Shaping a minibinder for a LisH domain

The target is a LisH domain-containing protein from Bdelloidea, possibly just one domain of it, and the binder is a 93-residue minibinder.

Target sequence: MSFTSDEVNYLIYRYLSESGFVHSAYLFGLESHIAHTSINGNIVPPGALLSLIQKGLYYTEAELSIGDVSFNRCRSMLYAENIS

Starting design: SETRRQFLAARRRGPEAAAEFLAREIAREDGREEEYREIFRELERDDPELVESHLDLFEELMRRAEGDPEAQREVLRAARDALREIGERRRRQ

Structure prediction before any mutation:
Amino acid sequence: MSFTSDEVNYLIYRYLSESGFVHSAYLFGLESHIAHTSINGNIVPPGALLSLIQKGLYYTEAELSIGDVSFNRCRSMLYAENIS
Amino acid sequence: SETRRQFLAARRRGPEAAAEFLAREIAREDGREEEYREIFRELERDDPELVESHLDLFEELMRRAEGDPEAQREVLRAARDALREIGERRRRQ
């Protein structure tokens, strides 16, 4: 499942308005036609864009960690003992 | 807020009344009310959907700024700047 452009634009609009970038929010809302999308903004919690980004970072970190935890610990020990 | 209540009352009368209210409110700092009214009149003839978008965004942003008079003033400035940009683009053509 992926986001539509209208959904992404709504998240950006909300981020801009919630962060105090009101001039940017106003112009972006006009250009992206936010008022004419089918998105029910009332169900979108504050900080939704930041939350999704944070979850993406956690997911990416977990993905990189799965196979390498033991390897990285071993490399640290090897390199600490063999630094020369 | 009083500004938001007055805007909503004007909108119940029709989009032309809401646009006139908005033009008056955004002109409080620079006195250019007639300029903003003229831009809205041109848009009402040529692109009434864009007028409705302006009104919808103003309403939503003022609602989010409820209880914060400085934030509401910034919404008015944003509305003014957006309207001036639209007017300028139309005159360059």

Every structure and binding effect described here is inferred by computation rather than measured.

The starting design meets a mostly helical target surface with its fourth and fifth helices. From helix 4, binder H54, L57, F58 and L61 gather around target Y26, while E49, S53 and D56 lie by target A35 and H36. Binder R64 sits near target R14. From helix 5, binder A78, A79 and A82 also rest against Y26, and E74, V75, A78 and D81 cover target V22 and H23. Throughout, residues numbered 36 or below are the target's, and those from 49 upward are the binder's. Each variant is made from the best design so far and compared with it.

1. Problem: How does the starting design respond to L61I and R64N in helix 4, together with R77A in helix 5? Solution: The variant is predicted to bind more weakly and is set aside. Originally, L61 lies against target Y26, R64 is near the similarly charged R14, and R77 only grazes H23. The variant cannot be placed reliably on the target, so its contacts are unknown and no single change can be blamed.

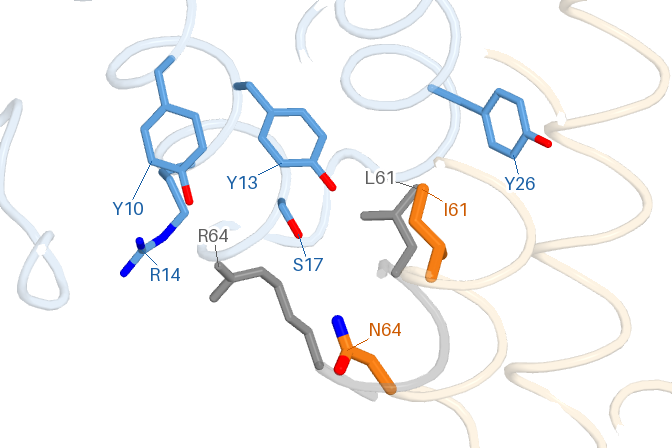
L61I and R64N near target Y13, R14, S17 and Y26, with old side chains gray, new ones orange and target residues blue. In every panel, a dashed line is a polar contact in that particular model; the text goes by what most predictions agree on, which may be fewer bonds.

2. Problem: What does G87A do in helix 5? Solution: It ranks higher and is carried forward. Neither glycine nor alanine makes a lasting contact with the target here, so the interface offers no explanation. Alanine generally suits a helix better than flexible glycine and may steady this one.

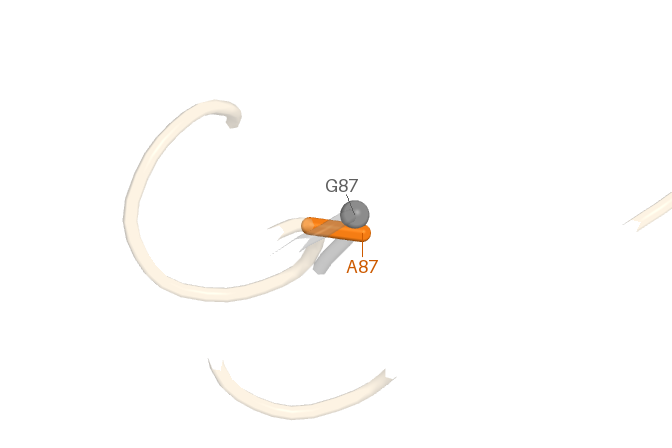
G87A, with no target residue close enough to be drawn.

3. Problem: What follows from A78V, which enlarges a side chain in helix 5? Solution: Predicted binding is much weaker, and alanine stays. A78 nestles among target V22, H23 and Y26, whereas the valine variant has no dependable bound arrangement. The likely reason is that this spot has room for a methyl group but not for a branched side chain.

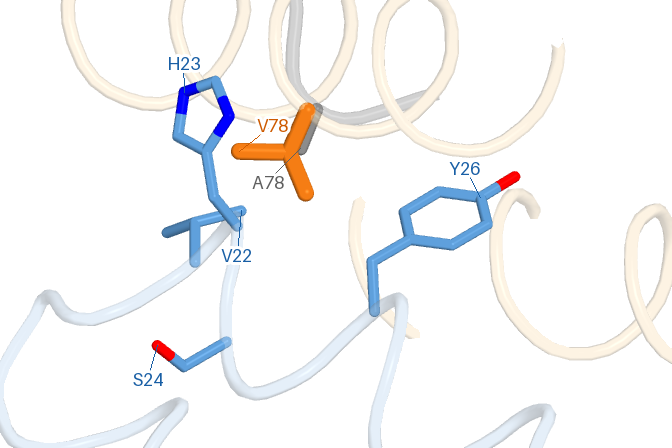
A78V beside target V22, H23, S24 and Y26, with the variant laid onto the earlier design's pose.

4. Problem: How does S53E, in helix 4, affect the design? Solution: The variant is predicted to bind more tightly and becomes the best design so far. Serine hydrogen-bonds to target H36. Glutamate keeps that bond, adds one to H33 in a target loop, and lies against H33, A35 and H36. Its reach and its carboxylate, a good partner for histidine, probably help it engage more of this patch.

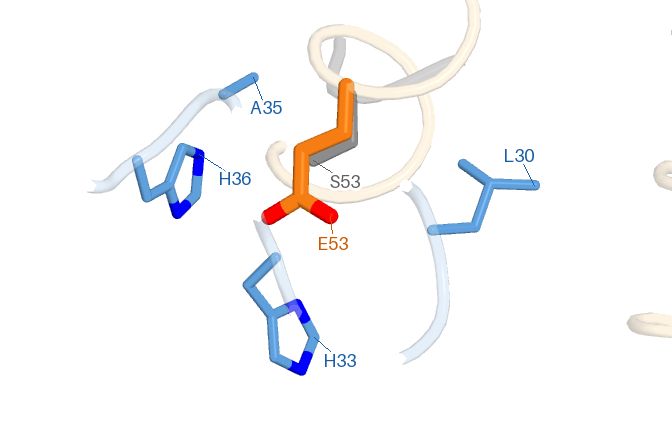
S53E with target L30, H33, A35 and H36.

5. Problem: What happens when the same position becomes alanine, E53A? Solution: The variant ranks far lower, so E53 remains. No trustworthy model of the complex emerges. Alanine's side chain cannot form glutamate's hydrogen bonds to target H33 and H36, and it is probably too small to compensate through packing.

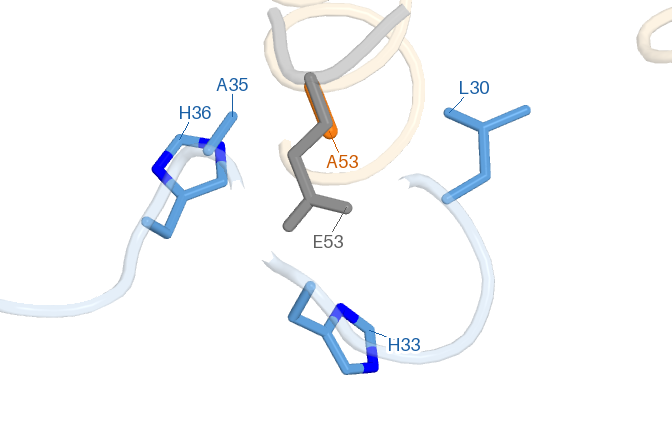
E53A with target L30, H33, A35 and H36.

6. Problem: How does an aromatic ring fare in helix 4, with E60F? Solution: Predicted binding is weaker, and the change is dropped. Glutamate only brushes target Y13, while phenylalanine presses against Y13, I34 and A35. Elsewhere, E53 meets L30, and D56 touches and hydrogen-bonds to H36. However, E49 and E53 lose their packing against H36, and the backbone hydrogen bond between H54 and Y26 disappears. The ring seems to win its contacts by shifting the rest of the helix.

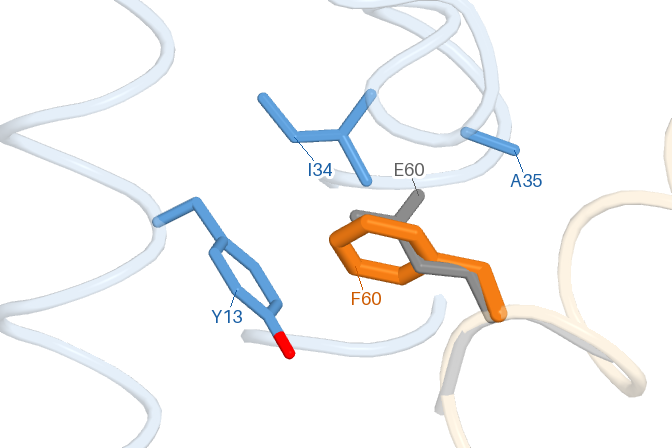
E60F near target Y13, I34 and A35, with the old binder laid onto the new pose.

7. Problem: What is the effect of threonine at position 53, E53T? Solution: The ranking is about the same, and glutamate is retained. Threonine gives up the hydrogen bonds to target H33 and H36 and settles against L30 and A35. Binder L57 gains contact with I34, while D81 loses its hydrogen bond to H23. The histidine bonds therefore appear replaceable, provided other packing makes up for them.

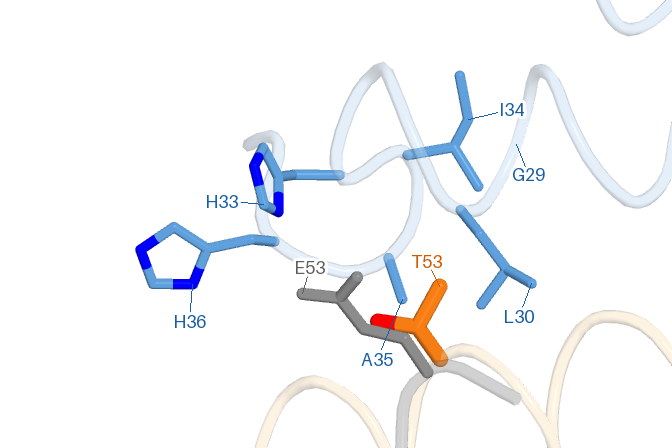
E53T among target L30, H33, I34, A35 and H36.

8. Problem: What comes of L61R, which puts a charge into helix 4? Solution: This variant is predicted to bind more weakly, so leucine stays. Arginine still lies against target Y26 and adds hydrogen bonds to Y13 and S17. Yet F58 loses contact with Y26, and the backbone hydrogen bond between H54 and Y26 is lost. The new bonds apparently do not repay the disturbed fit around Y26.

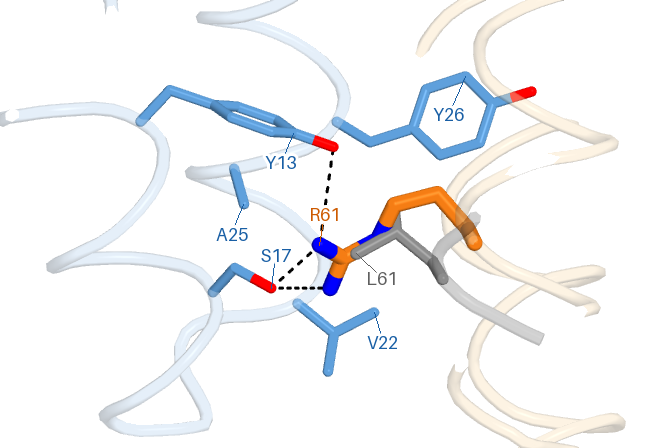
L61R with target Y13, S17, V22, A25 and Y26.

9. Problem: How does a shorter acid at position 53, E53D, compare? Solution: Predicted binding is essentially unchanged, and E53 is kept. Aspartate still touches and hydrogen-bonds to target H36 but no longer reaches H33 or A35. A carboxylate engaging H36 seems to be sufficient here.

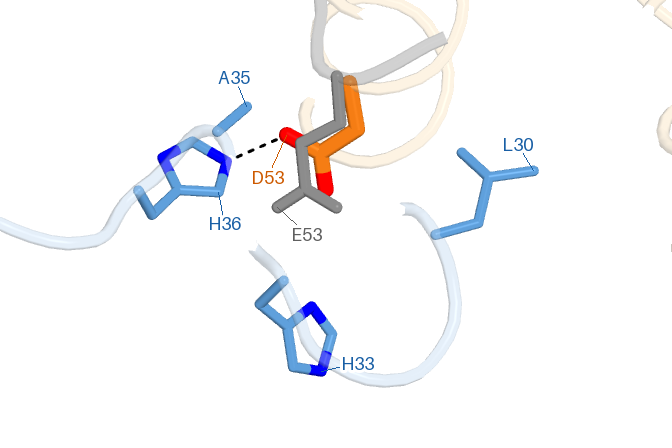
E53D with target L30, H33, A35 and H36.

10. Problem: What results from combining F58V in helix 4 with A78I and E85Y in helix 5? Solution: The variant ranks much lower and is discarded. Beforehand, F58 touches target Y26, A78 fits among V22, H23 and Y26, and E85 rests on L27. Afterward, the binder has no reliable placement. Crowding at position 78 would agree with the A78V result, but the other changes may also contribute.

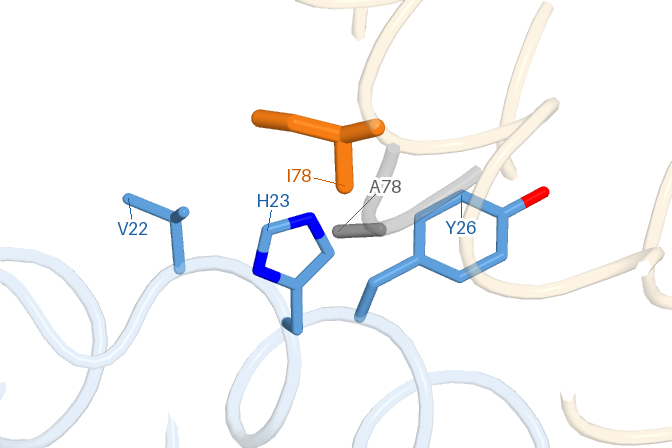
A78I beside target V22, H23 and Y26.

11. Problem: What does R64Q do in helix 4? Solution: The variant is predicted to bind much more tightly and is now the best design so far. Arginine holds a positive charge near target R14, whereas neutral glutamine hydrogen-bonds to S17. L61 also gains contact with Y13, although F58 loses its packing against Y26. Exchanging a likely repulsion for a hydrogen bond plausibly explains the gain. Asparagine also removed the charge in the first variant, but the accompanying changes obscure its effect.

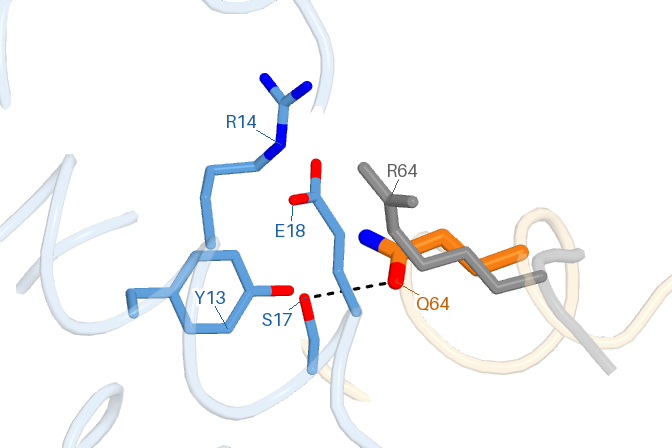
R64Q near target Y13, R14, S17 and E18.

12. Problem: How does E49T, earlier in helix 4, affect this design? Solution: It ranks about level and is not adopted. E49 lies against target H36 and hydrogen-bonds to it, while threonine scarcely reaches it. E53 loses its own hydrogen bond and packing with H36 too. These contacts with H36 appear dispensable in this setting.

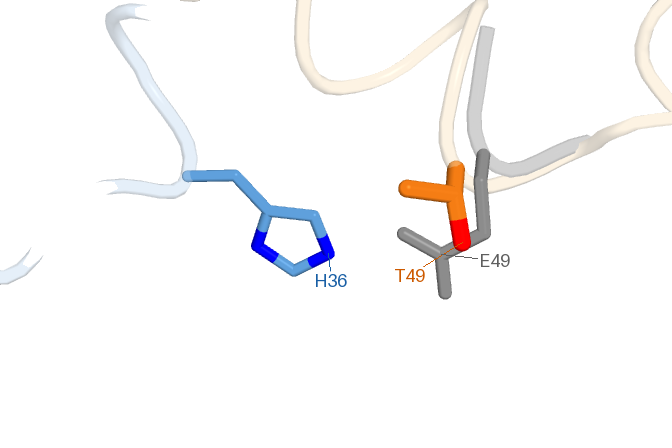
E49T beside target H36.

13. Problem: With Q64 in place, what does E53A do? Solution: Predicted binding is again much weaker, and glutamate stays. This time the contacts can be read: glutamate touches and hydrogen-bonds to target H33 and H36, whereas alanine merely skims L30 and A35. Alanine seems to supply neither aspartate's polar contact nor threonine's packing.

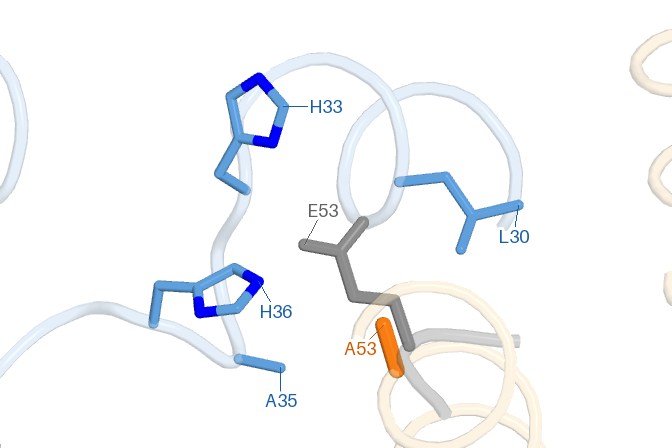
E53A in the Q64 design, with target L30, H33, A35 and H36.

14. Problem: How do E49Q and L57K in helix 4 fare alongside E85D in helix 5? Solution: The variant ranks far lower and is not kept. It yields no dependable complex. Before the changes, E49 bonds to target H36, E85 touches L27, and L57 sits among Y13, Y26, G29 and L30. Putting a charged lysine in that largely nonpolar site is a plausible cause, though this variant does not isolate it.

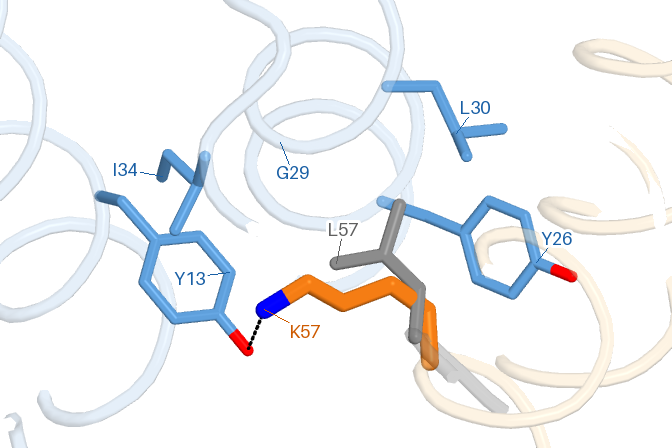
L57K among target Y13, Y26, G29, L30 and I34.

15. Problem: What is the combined effect of L57I and E60K in helix 4 and E74Q in helix 5? Solution: Predicted binding hardly differs, and the best design so far stands. Isoleucine keeps target Y26, G29 and L30 while trading Y13 for I34. Lysine, like glutamate, only grazes Y13. Q74 gives up glutamate's hydrogen bond and packing with H23 and just brushes V22. Meanwhile, Q64 touches S17 and bonds to its backbone, and D81 rests against H23. Position 57 seems to accept a similarly sized hydrophobic residue, although gains and losses may cancel.

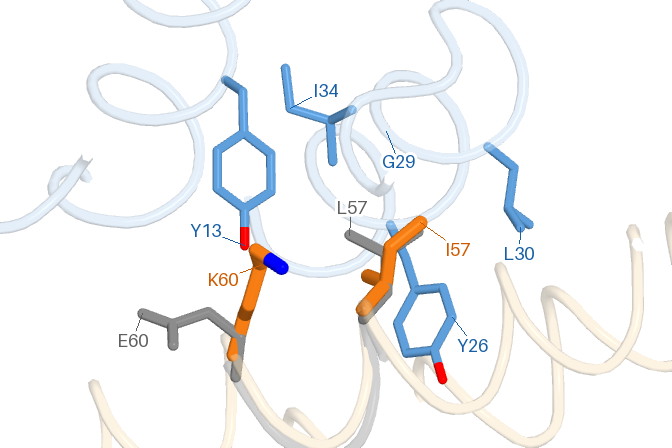
L57I and E60K with target Y13, Y26, G29, L30 and I34.

16. Problem: What does a nonpolar residue do at position 49, with E49I? Solution: The variant ranks about the same, and E49 stays. Isoleucine still touches target H36 but cannot hydrogen-bond through its side chain, and E53 also loses its bond to H36. Together with E49T, this suggests a tolerant position.

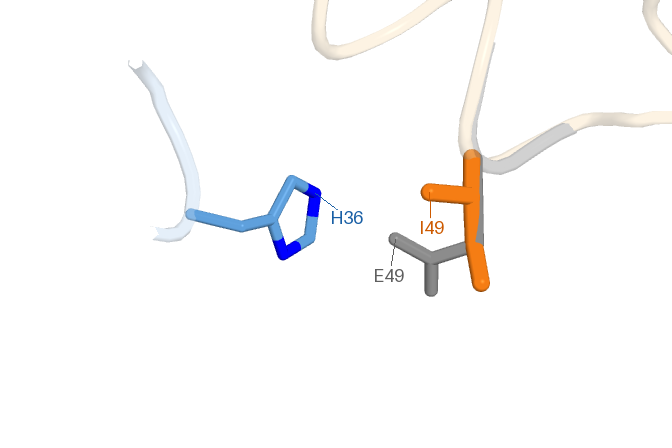
E49I beside target H36.

17. Problem: What follows from E53I in helix 4 with E74L and D81E in helix 5? Solution: The variant is predicted to bind much more weakly and is set aside. All the replaced residues hydrogen-bond to target histidines: E53 to H33 and H36, and E74 and D81 to H23. Disturbing both patches at once may be too costly, but the variant's position on the target is uncertain and the effects cannot be separated.

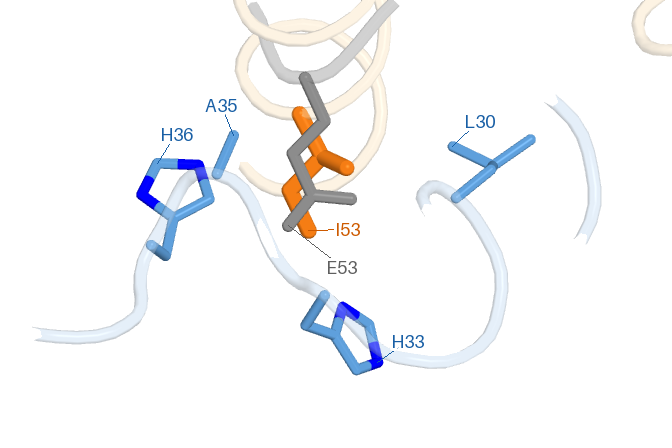
E53I with target L30, H33, A35 and H36.

18. Problem: How does the design respond to shorter side chains, D56S and E60D in helix 4 and E74D in helix 5? Solution: It ranks higher, and all the changes are carried forward. D60 hydrogen-bonds to target Y13, which E60 only brushed. S56 has a fainter contact with A35 than aspartate had. D74 loses the hydrogen bond to H23 and just skims V22 and H23, while D81 gains packing against H23. The bond to Y13 is a plausible contributor, but the credit belongs to the set.

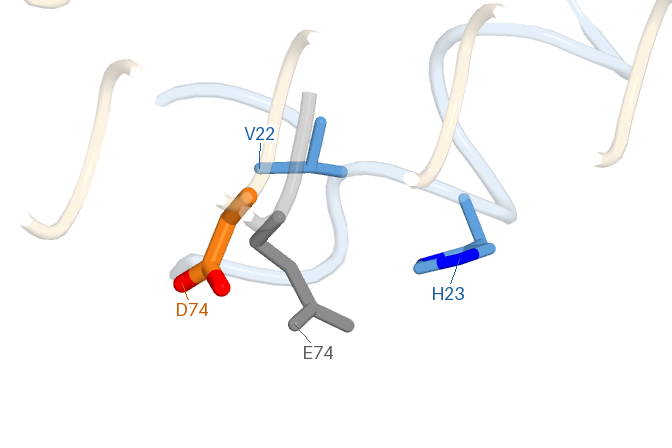
E74D near target V22 and H23.

19. Problem: What happens with L57A in helix 4? Solution: Predicted binding is much weaker, so leucine is retained. L57 touches target Y13, Y26, G29, L30 and I34, while alanine reaches only Y26. The contacts of E53 with A35, E85 with L27 and I86 with L30 vanish too. Leucine's bulk apparently fills this site and helps seat both helices.

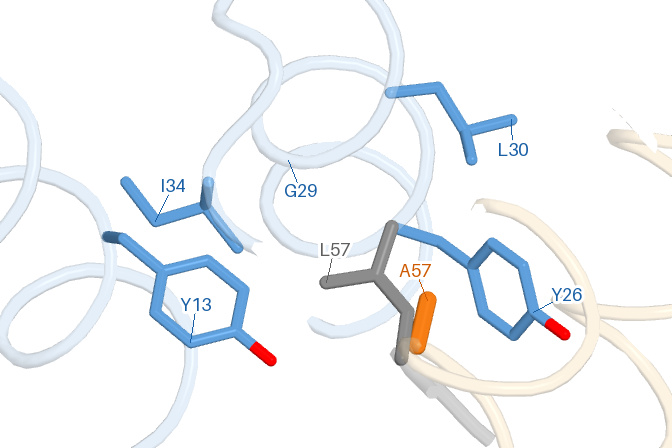
L57A among target Y13, Y26, G29, L30 and I34.

The best design overall is variant 18, which differs from the start by S53E, D56S, E60D, R64Q, E74D and G87A. It ranks far higher than the starting design, and its interface is predicted with confidence.

Final design: SETRRQFLAARRRGPEAAAEFLAREIAREDGREEEYREIFRELERDDPELVEEHLSLFEDLMRQAEGDPEAQRDVLRAARDALREIAERRRRQ

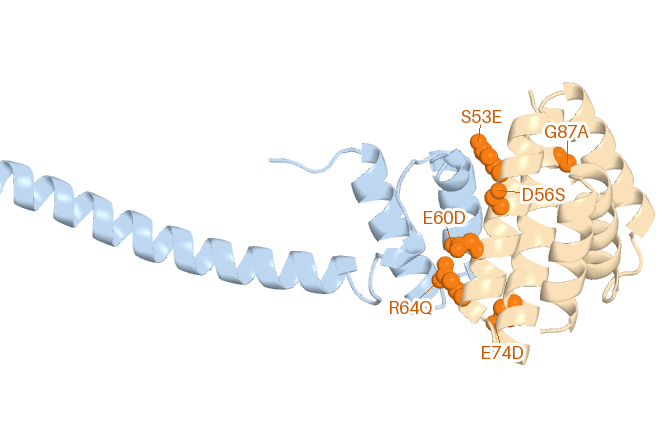
The whole final complex, with the target pale blue, the binder pale orange and side chains that differ from the start as orange spheres.

For this target, the predictions favor a close, largely nonpolar fit around its Y26. Binder position 57 needs a substantial hydrophobic residue such as leucine, and position 78 does best with alanine among those tried. Binder H54 hydrogen-bonds to Y26, with L61, A79 and A82 lying against the same ring. Binder E85, I86 and R89 extend the interface to target L27, L30 and E31, the last through a salt bridge, though none is tested alone.

Around that center, the predictions favor neutral glutamine at binder position 64, bonding to target S17, and glutamate at 53 by target H33 and H36, where aspartate or threonine does about as well. Binder D60 bonds to target Y13 and D81 to H23, with their individual worth unresolved. Position 49 is forgiving, and alanine is preferred over glycine at 87, away from the interface.

The changes to avoid are alanine at 53 or 57, branched bulk at 78, and arginine at 64 beside target R14. Phenylalanine at 60 and arginine at 61 are also disfavored: both add contacts, yet predicted binding weakens as existing contacts with target Y26 are lost.